A binder for the phage gp6-like head-tail connector protein from Bacillaceae faced a chemically mixed site. Leucine, valine, proline and phenylalanine lay among acidic and basic side chains on a largely helical surface, so nonpolar groups had to be covered close to charges that are costly to strip of water.

The target sequence was: MLNDVKEFLRVDGTYEDGVILSLIEAAKAELTLSGVAERKKADPDYPLYELAIKVIVTQNYEDRGLEKRDNRVLETLILKLKNFSVVVSPNE

The starting design was an 83-residue minibinder: SFSERDIRLLGLALRDVAKEIKGNKIVIRAVADVLADLVVEDPDFAQLVEDFEDSLKDPKDRKRFKKDFEERLKELLRKRAAQ

Modelled complex:
């Protein structure tokens, strides 16, 4: 995940790896507090999870301290992740 | 790998995301990045990408998405060629 996020942010080298890793962990924690547990690459909704992580991290990386605004896309992603990740068991 | 059902559910979720984008450059580039990565691994995602692009109401958003998607796809192909 670190390298994928670095490529998305257009960050070269390793100077900011610590900061970017901290932002990734904070994004995971924010999603967990919102009811979205961490997804694995094998999970069918991982693309939505990765998208949510990139949005949160980029907002915090580029606009630090000003990210408390309109996040309707993020809210929509959280809703889809919460419904998507619910395993619908057969009626048993 | 992704089933047809998984691809369809992802497509439906992304269609709802597209309704909220409204010129958000960060989100457009993030979706382009994620979708380019998926298509490179599994061409069955090509229809999902086309459907997402069509769901973007603003022509400016569609143009930005196409540019960002093609740029990421080229980057991924260059990385494969370098291996």
């Amino acid at each position: 995940m670190l390298n994928d996020v670095k490529e998305f942010l257009r960050v070269d080298g390793t100077y900011e790896d610590g900061v970017i890793l901290s932002l990734i962990e904070a994004a995971k924690a924010e999603l967990t507090l919102s009811g979205v547990a961490e997804r694995k690459k094998a999970d069918p909704d991982y693309p939505l999870y990765e998208l949510a992580i990139k949005v949160i991290v980029t907002q915090n990386y580029e606009d630090r301290g000003l990210e408390k605004r309109d996040n309707r896309v993020l809210e929509t992603l959280i809703l889809k992740l919460k419904n998507f990740s619910v395993v619908v068991s057969p009626n048993e | 790998s992704f089933s047809e059902r998984d691809i369809r559910l992802l497509g439906l979720a992304l269609r709802d995301v597209a309704k909220e984008i409204k010129g958000n450059k960060i989100v457009i580039r993030a979706v382009a990045d994620v979708l380019a990565d998926l298509v490179v691994e599994d061409p069955d995602f090509a229809q999902l990408v086309e459907d997402f692009e069509d769901s973007l109401k603003d022509p400016k958003d569609r143009k930005r998405f196409k540019k960002d998607f093609e740029e990421r796809l080229k980057e991924l192909l260059r990385k494969r060629a370098a291996q």

Nothing here was measured: the structures were predicted, and every effect on binding came from the way the predicting model scored the interface. Each variant was made from the best design so far and compared with it. Substitutions always refer to the binder.

## Variant 1: F2Y

F2Y, in the N-terminal loop, was predicted to bind better and was carried forward. Tyrosine lay against target P44 and P47, as phenylalanine had, preserving a favorable pairing of aromatic and proline rings. Elsewhere, binder E71 lost a salt bridge to target R10. These contacts did not explain the gain.

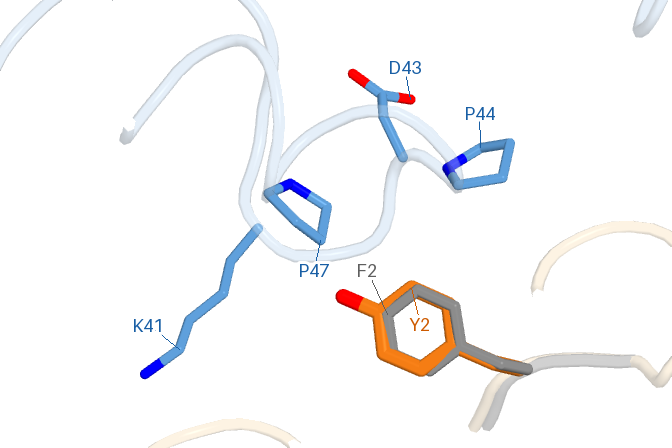
F2Y with target K41, D43, P44 and P47, showing the old side chain in gray, the new in orange and target residues in blue. The close-ups each come from a single predicted structure, whose polar contacts are dashed; only those that persist from model to model count as bonds in the text.

## Variant 2: A30Q

A30Q, in helix 2, was far inferior by the score. Alanine had rested on target F8. Glutamine also reached target V55 and hydrogen-bonded to T58 and the backbone of K54. However, binder I26 shifted from target T58 to F8, binder D33 lost target F8, and binder V34 lost target P47. The longer side chain probably disturbed more packing than its hydrogen bonds could repay.

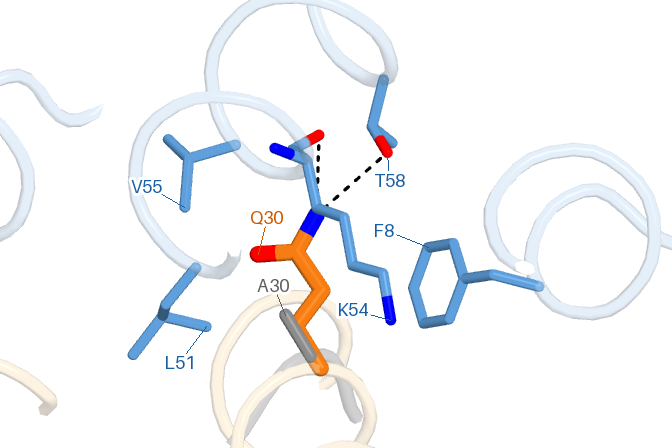
A30Q among target F8, L51, K54, V55 and T58.

## Variant 3: L10E

L10E, in helix 1, was expected to be a much weaker binder. Leucine had nestled among target P47, L48 and F84, whereas the variant could not be placed reliably on the target. Its contacts were therefore unknown, but burying a carboxylate in that nonpolar patch would plausibly be costly.

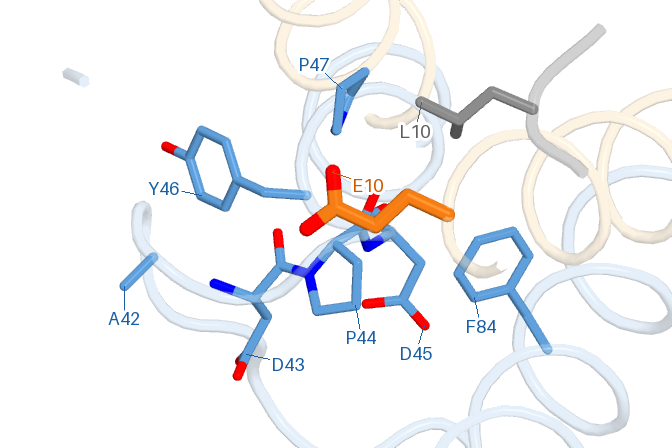
L10E, superimposed on the earlier design's pose, near target P44, D45, P47 and F84.

## Variant 4: K79R

K79R, in helix 4, left predicted binding about the same and was not kept. Both side chains formed a salt bridge with target E7, suggesting that either cation served.

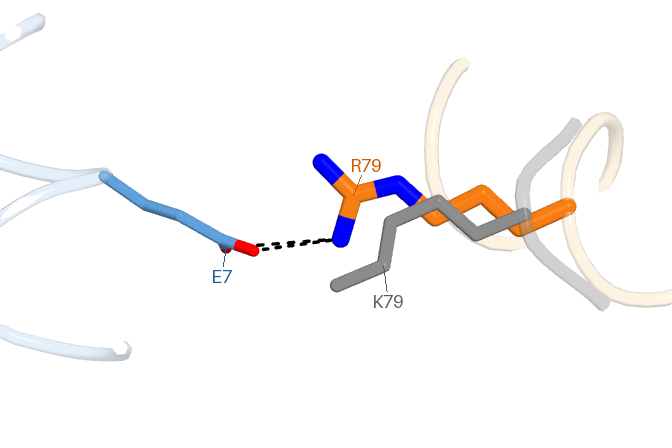
K79R beside target E7.

## Variant 5: D37K

D37K, in helix 2, was superior by the score and joined F2Y in the best design so far. Aspartate had sat near the like-charged target E50, whereas lysine formed salt bridges with target D4 and E50. Binder I26 also gained contact with target Q59. Turning repulsion into attraction apparently outweighed the new like-charge approaches, of the lysine to target K54 and of binder D33 to target D4 and E50.

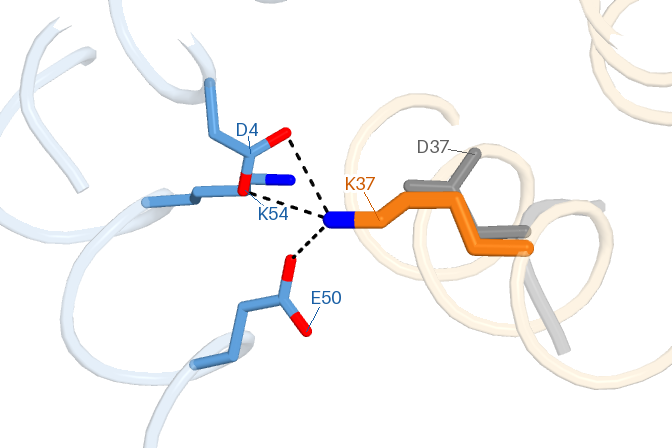
D37K with target D4, E50 and K54.

## Variant 6: V17N

V17N, in helix 1, was predicted to bind worse. Valine had leaned on target L77. Asparagine touched target V73, T76 and L77 and hydrogen-bonded to the L77 backbone, while binder Y2 lost target P44. In such nonpolar surroundings, dehydrating the amide may have cost more than the bond returned.

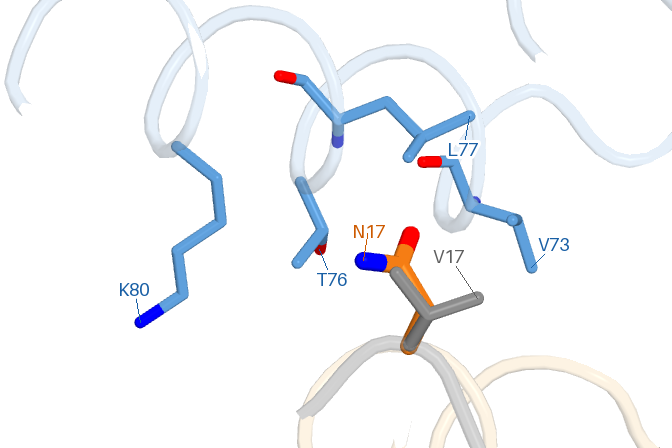
V17N against target V73, T76, L77 and K80.

## Variant 7: N24D

N24D, in the loop before helix 2, was comparable by the score and was set aside. Asparagine had only grazed target D70, and aspartate merely brushed target Q59, probably too loosely for the charge to matter. A new contact between binder L9 and target V88 brought no evident benefit.

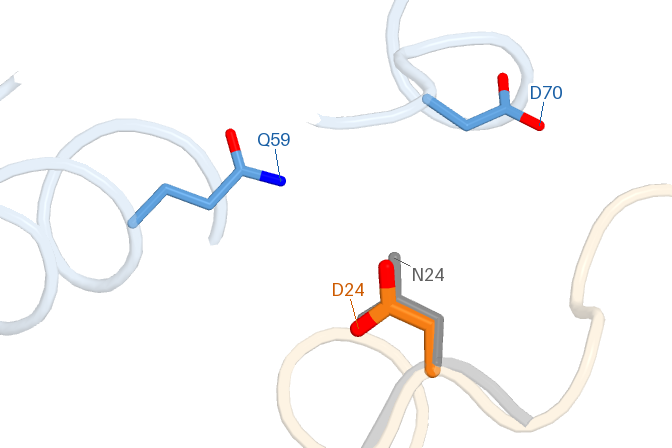
N24D near target Q59 and D70.

## Variant 8: D6E

With D6E, early in helix 1, expected binding hardly changed, and aspartate stayed. Both acids lay against target P44, and the extra methylene found no new partner.

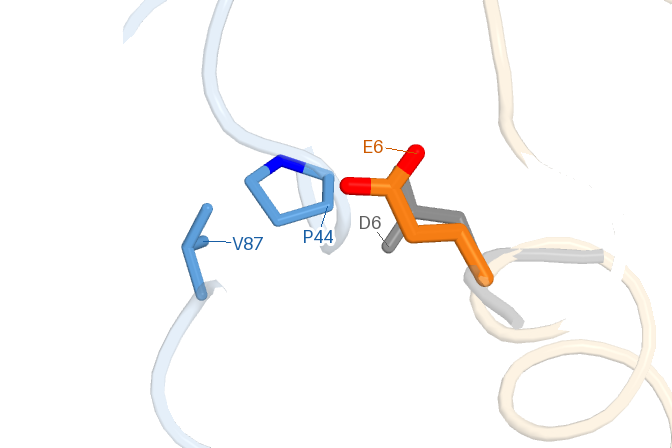
D6E with target P44 and V87.

## Variant 9: L9A

L9A, in helix 1, was predicted to bind about as well and was not adopted. Alanine retained leucine's contact with target F84, so the larger side chain appeared dispensable.

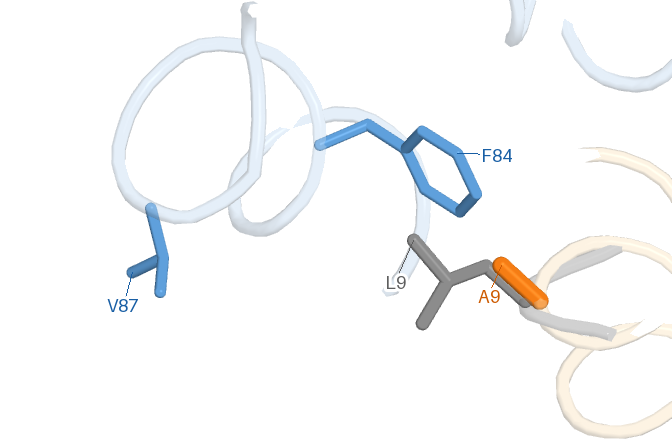
L9A beside target F84 and V87.

## Variant 10: K22R

K22R, in the loop after helix 1, made no clear difference to the score and was dropped. Arginine added packing against target R72 but, like lysine, held a positive charge beside it.

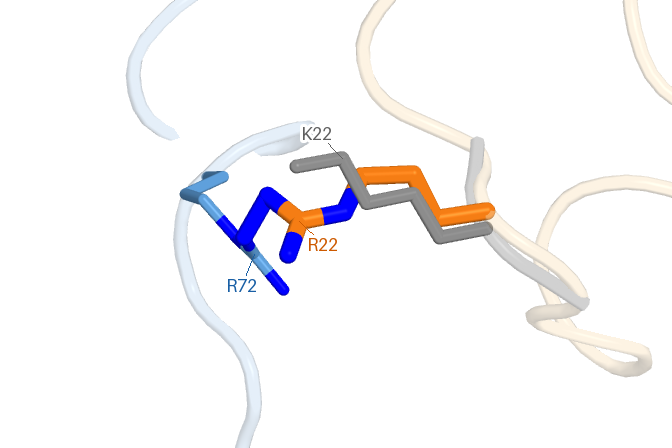
K22R next to target R72.

## Variant 11: R8E

R8E, a charge reversal in helix 1, was roughly neutral for predicted binding and was not retained. Neither residue engaged the target consistently, which probably explained the indifference.

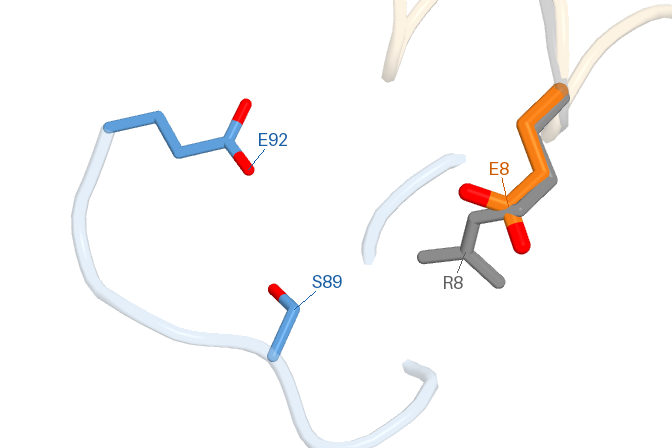
R8E with target S89 and E92.

## Variant 12: R8K

R8K was about equal by the score, so arginine remained. Lysine preserved the charge at this helix 1 position and likewise found no lasting partner on the target.

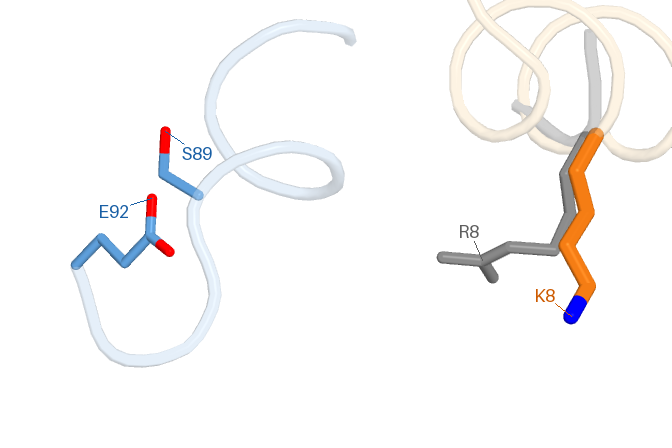
R8K with target S89 and E92.

## Variant 13: V31T

V31T, in helix 2, was expected to bind similarly and was passed over. Valine had packed against target L51, which threonine only skimmed. Their similar branched shapes may have made the hydroxyl tolerable.

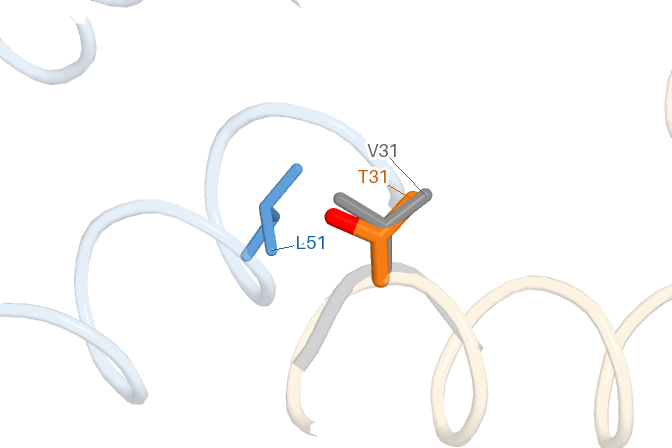
V31T beside target L51.

## Variant 14: D6W

D6W, in helix 1, gave a weaker predicted binder. Tryptophan kept aspartate's contact with target P44 and extended to F84, but binder Y2 lost target P47. Binder R29 also moved away from the like-charged target R10, without rescuing the variant. Since glutamate had been tolerated here, the bulky indole probably interfered with neighboring packing.

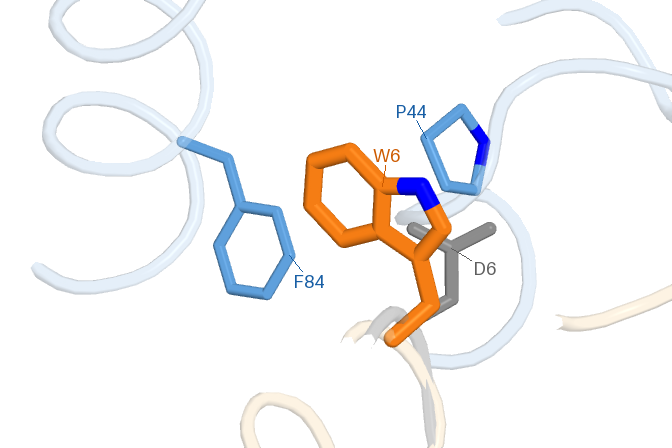
D6W with target P44 and F84.

## Variant 15: A30I

A30I, in helix 2, was inferior by the score. Isoleucine added target L51, K54 and V55 to alanine's contact with F8, yet binder I26 lost target Q59 and binder V27 lost target V55. A like-charge approach between binder R72 and target R10 also disappeared. Polar and nonpolar replacements had now both displaced neighboring contacts, suggesting that space was limited here.

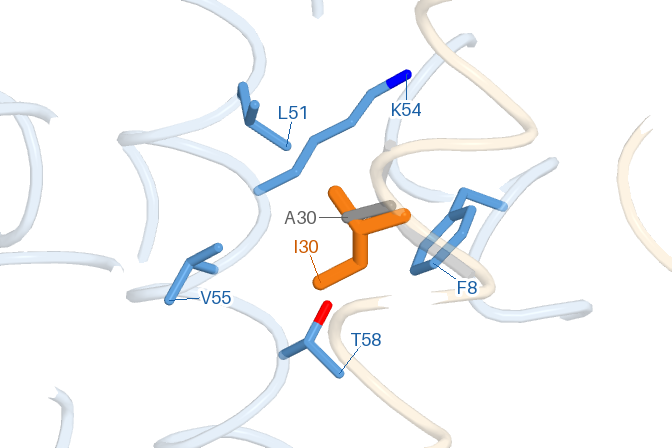
A30I among target F8, L51, K54, V55 and T58.

## Variant 16: L12A

L12A, in helix 1, had little effect on modelled binding and was not taken forward. Neither leucine nor alanine made persistent contact with the target, so there was apparently little to lose.

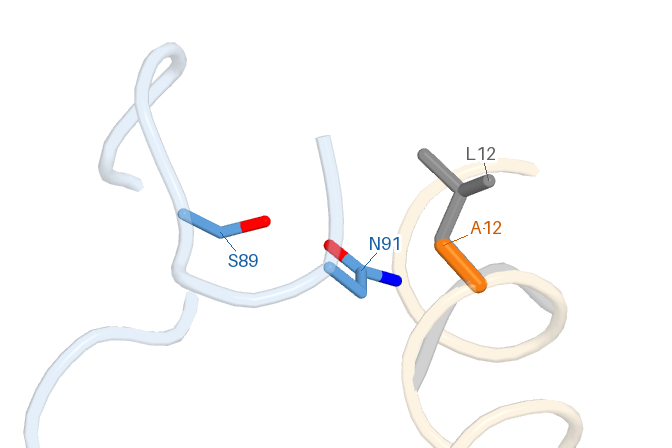
L12A with target S89 and N91.

## Variant 17: D6Q

D6Q, in helix 1, scored about level with the best design so far, which stayed unchanged. Glutamine met target P44 as aspartate had, implying that this contact did not need a negative charge.

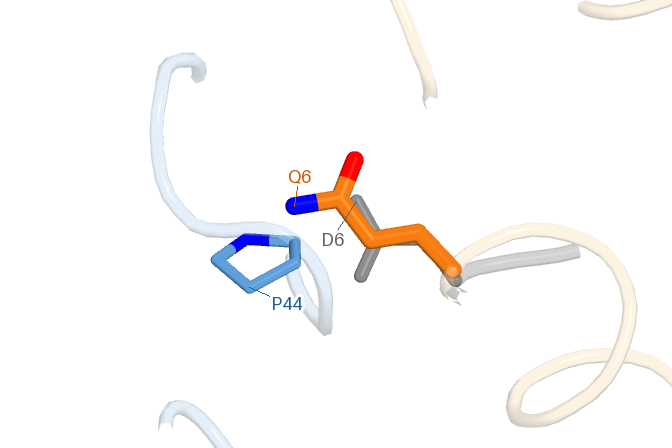
D6Q beside target P44.

## Variant 18: L10W

L10W, in helix 1, was predicted to bind worse. Tryptophan kept leucine's contacts with target P47, L48 and F84, and added packing on target P44 and a hydrogen bond to its backbone. The contacts alone did not explain the decline. Together with L10E, it suggested that this patch preferred leucine's size and shape as well as its nonpolar character.

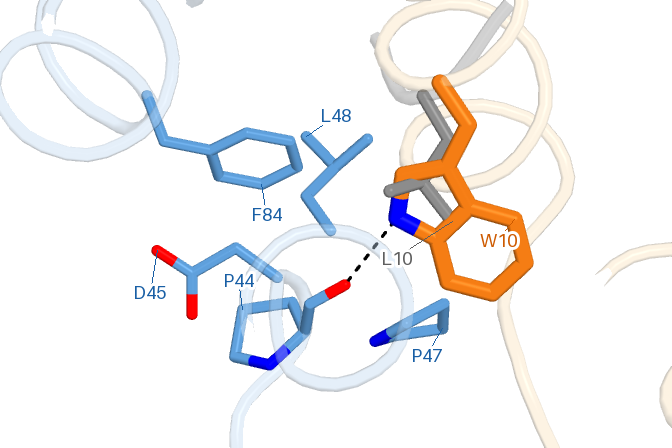
L10W among target P44, D45, P47, L48 and F84.

## What the predictions favored

The best design overall was F2Y/D37K, which had a confidently modelled interface and was predicted to bind far better than the start.

Its sequence was: SYSERDIRLLGLALRDVAKEIKGNKIVIRAVADVLAKLVVEDPDFAQLVEDFEDSLKDPKDRKRFKKDFEERLKELLRKRAAQ

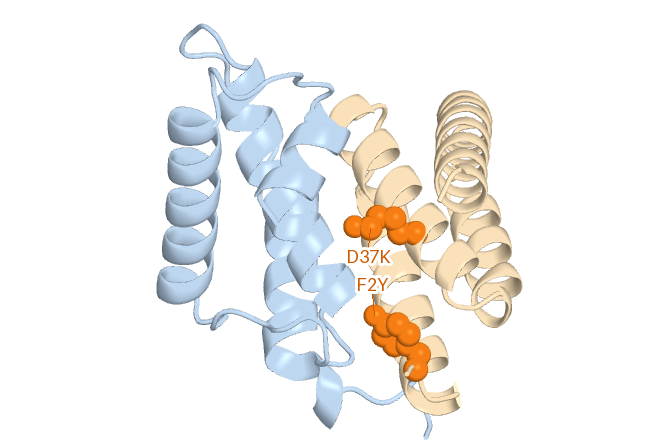
The whole final complex, with the target in pale blue, the binder in pale orange and the F2Y/D37K side chains as orange spheres.

The modelled interface rested on nonpolar side chains from helices 1 and 2. Binder L10, A13, L14 and V17 covered target P47, L48, L77 and F84, while binder V27, A30 and V34 met target V55, F8 and L51. Within this core, the predictions favored leucine at binder position 10, valine over asparagine at 17, and a small alanine at 30.

Around it, they favored tyrosine at binder position 2, against the target prolines, and lysine at 37, facing target D4 and E50. Salt bridges also joined binder D16, D33 and E75 to target K80, K54 and R10, respectively, and binder R72 to target E7, although their worth was untested. Binder positions 8, 9, 12, 22, 24, 31 and 79 tolerated the substitutions tried, and position 6 accepted a medium-sized polar residue, charged or not.

The predictions argued against an acid at binder position 10, an acid facing target E50 from position 37, an amide at 17, larger residues at 30, and tryptophan at 6 or 10. Added contacts, even hydrogen bonds, did not help when they appeared to crowd the existing fit or bury polar groups in the nonpolar core.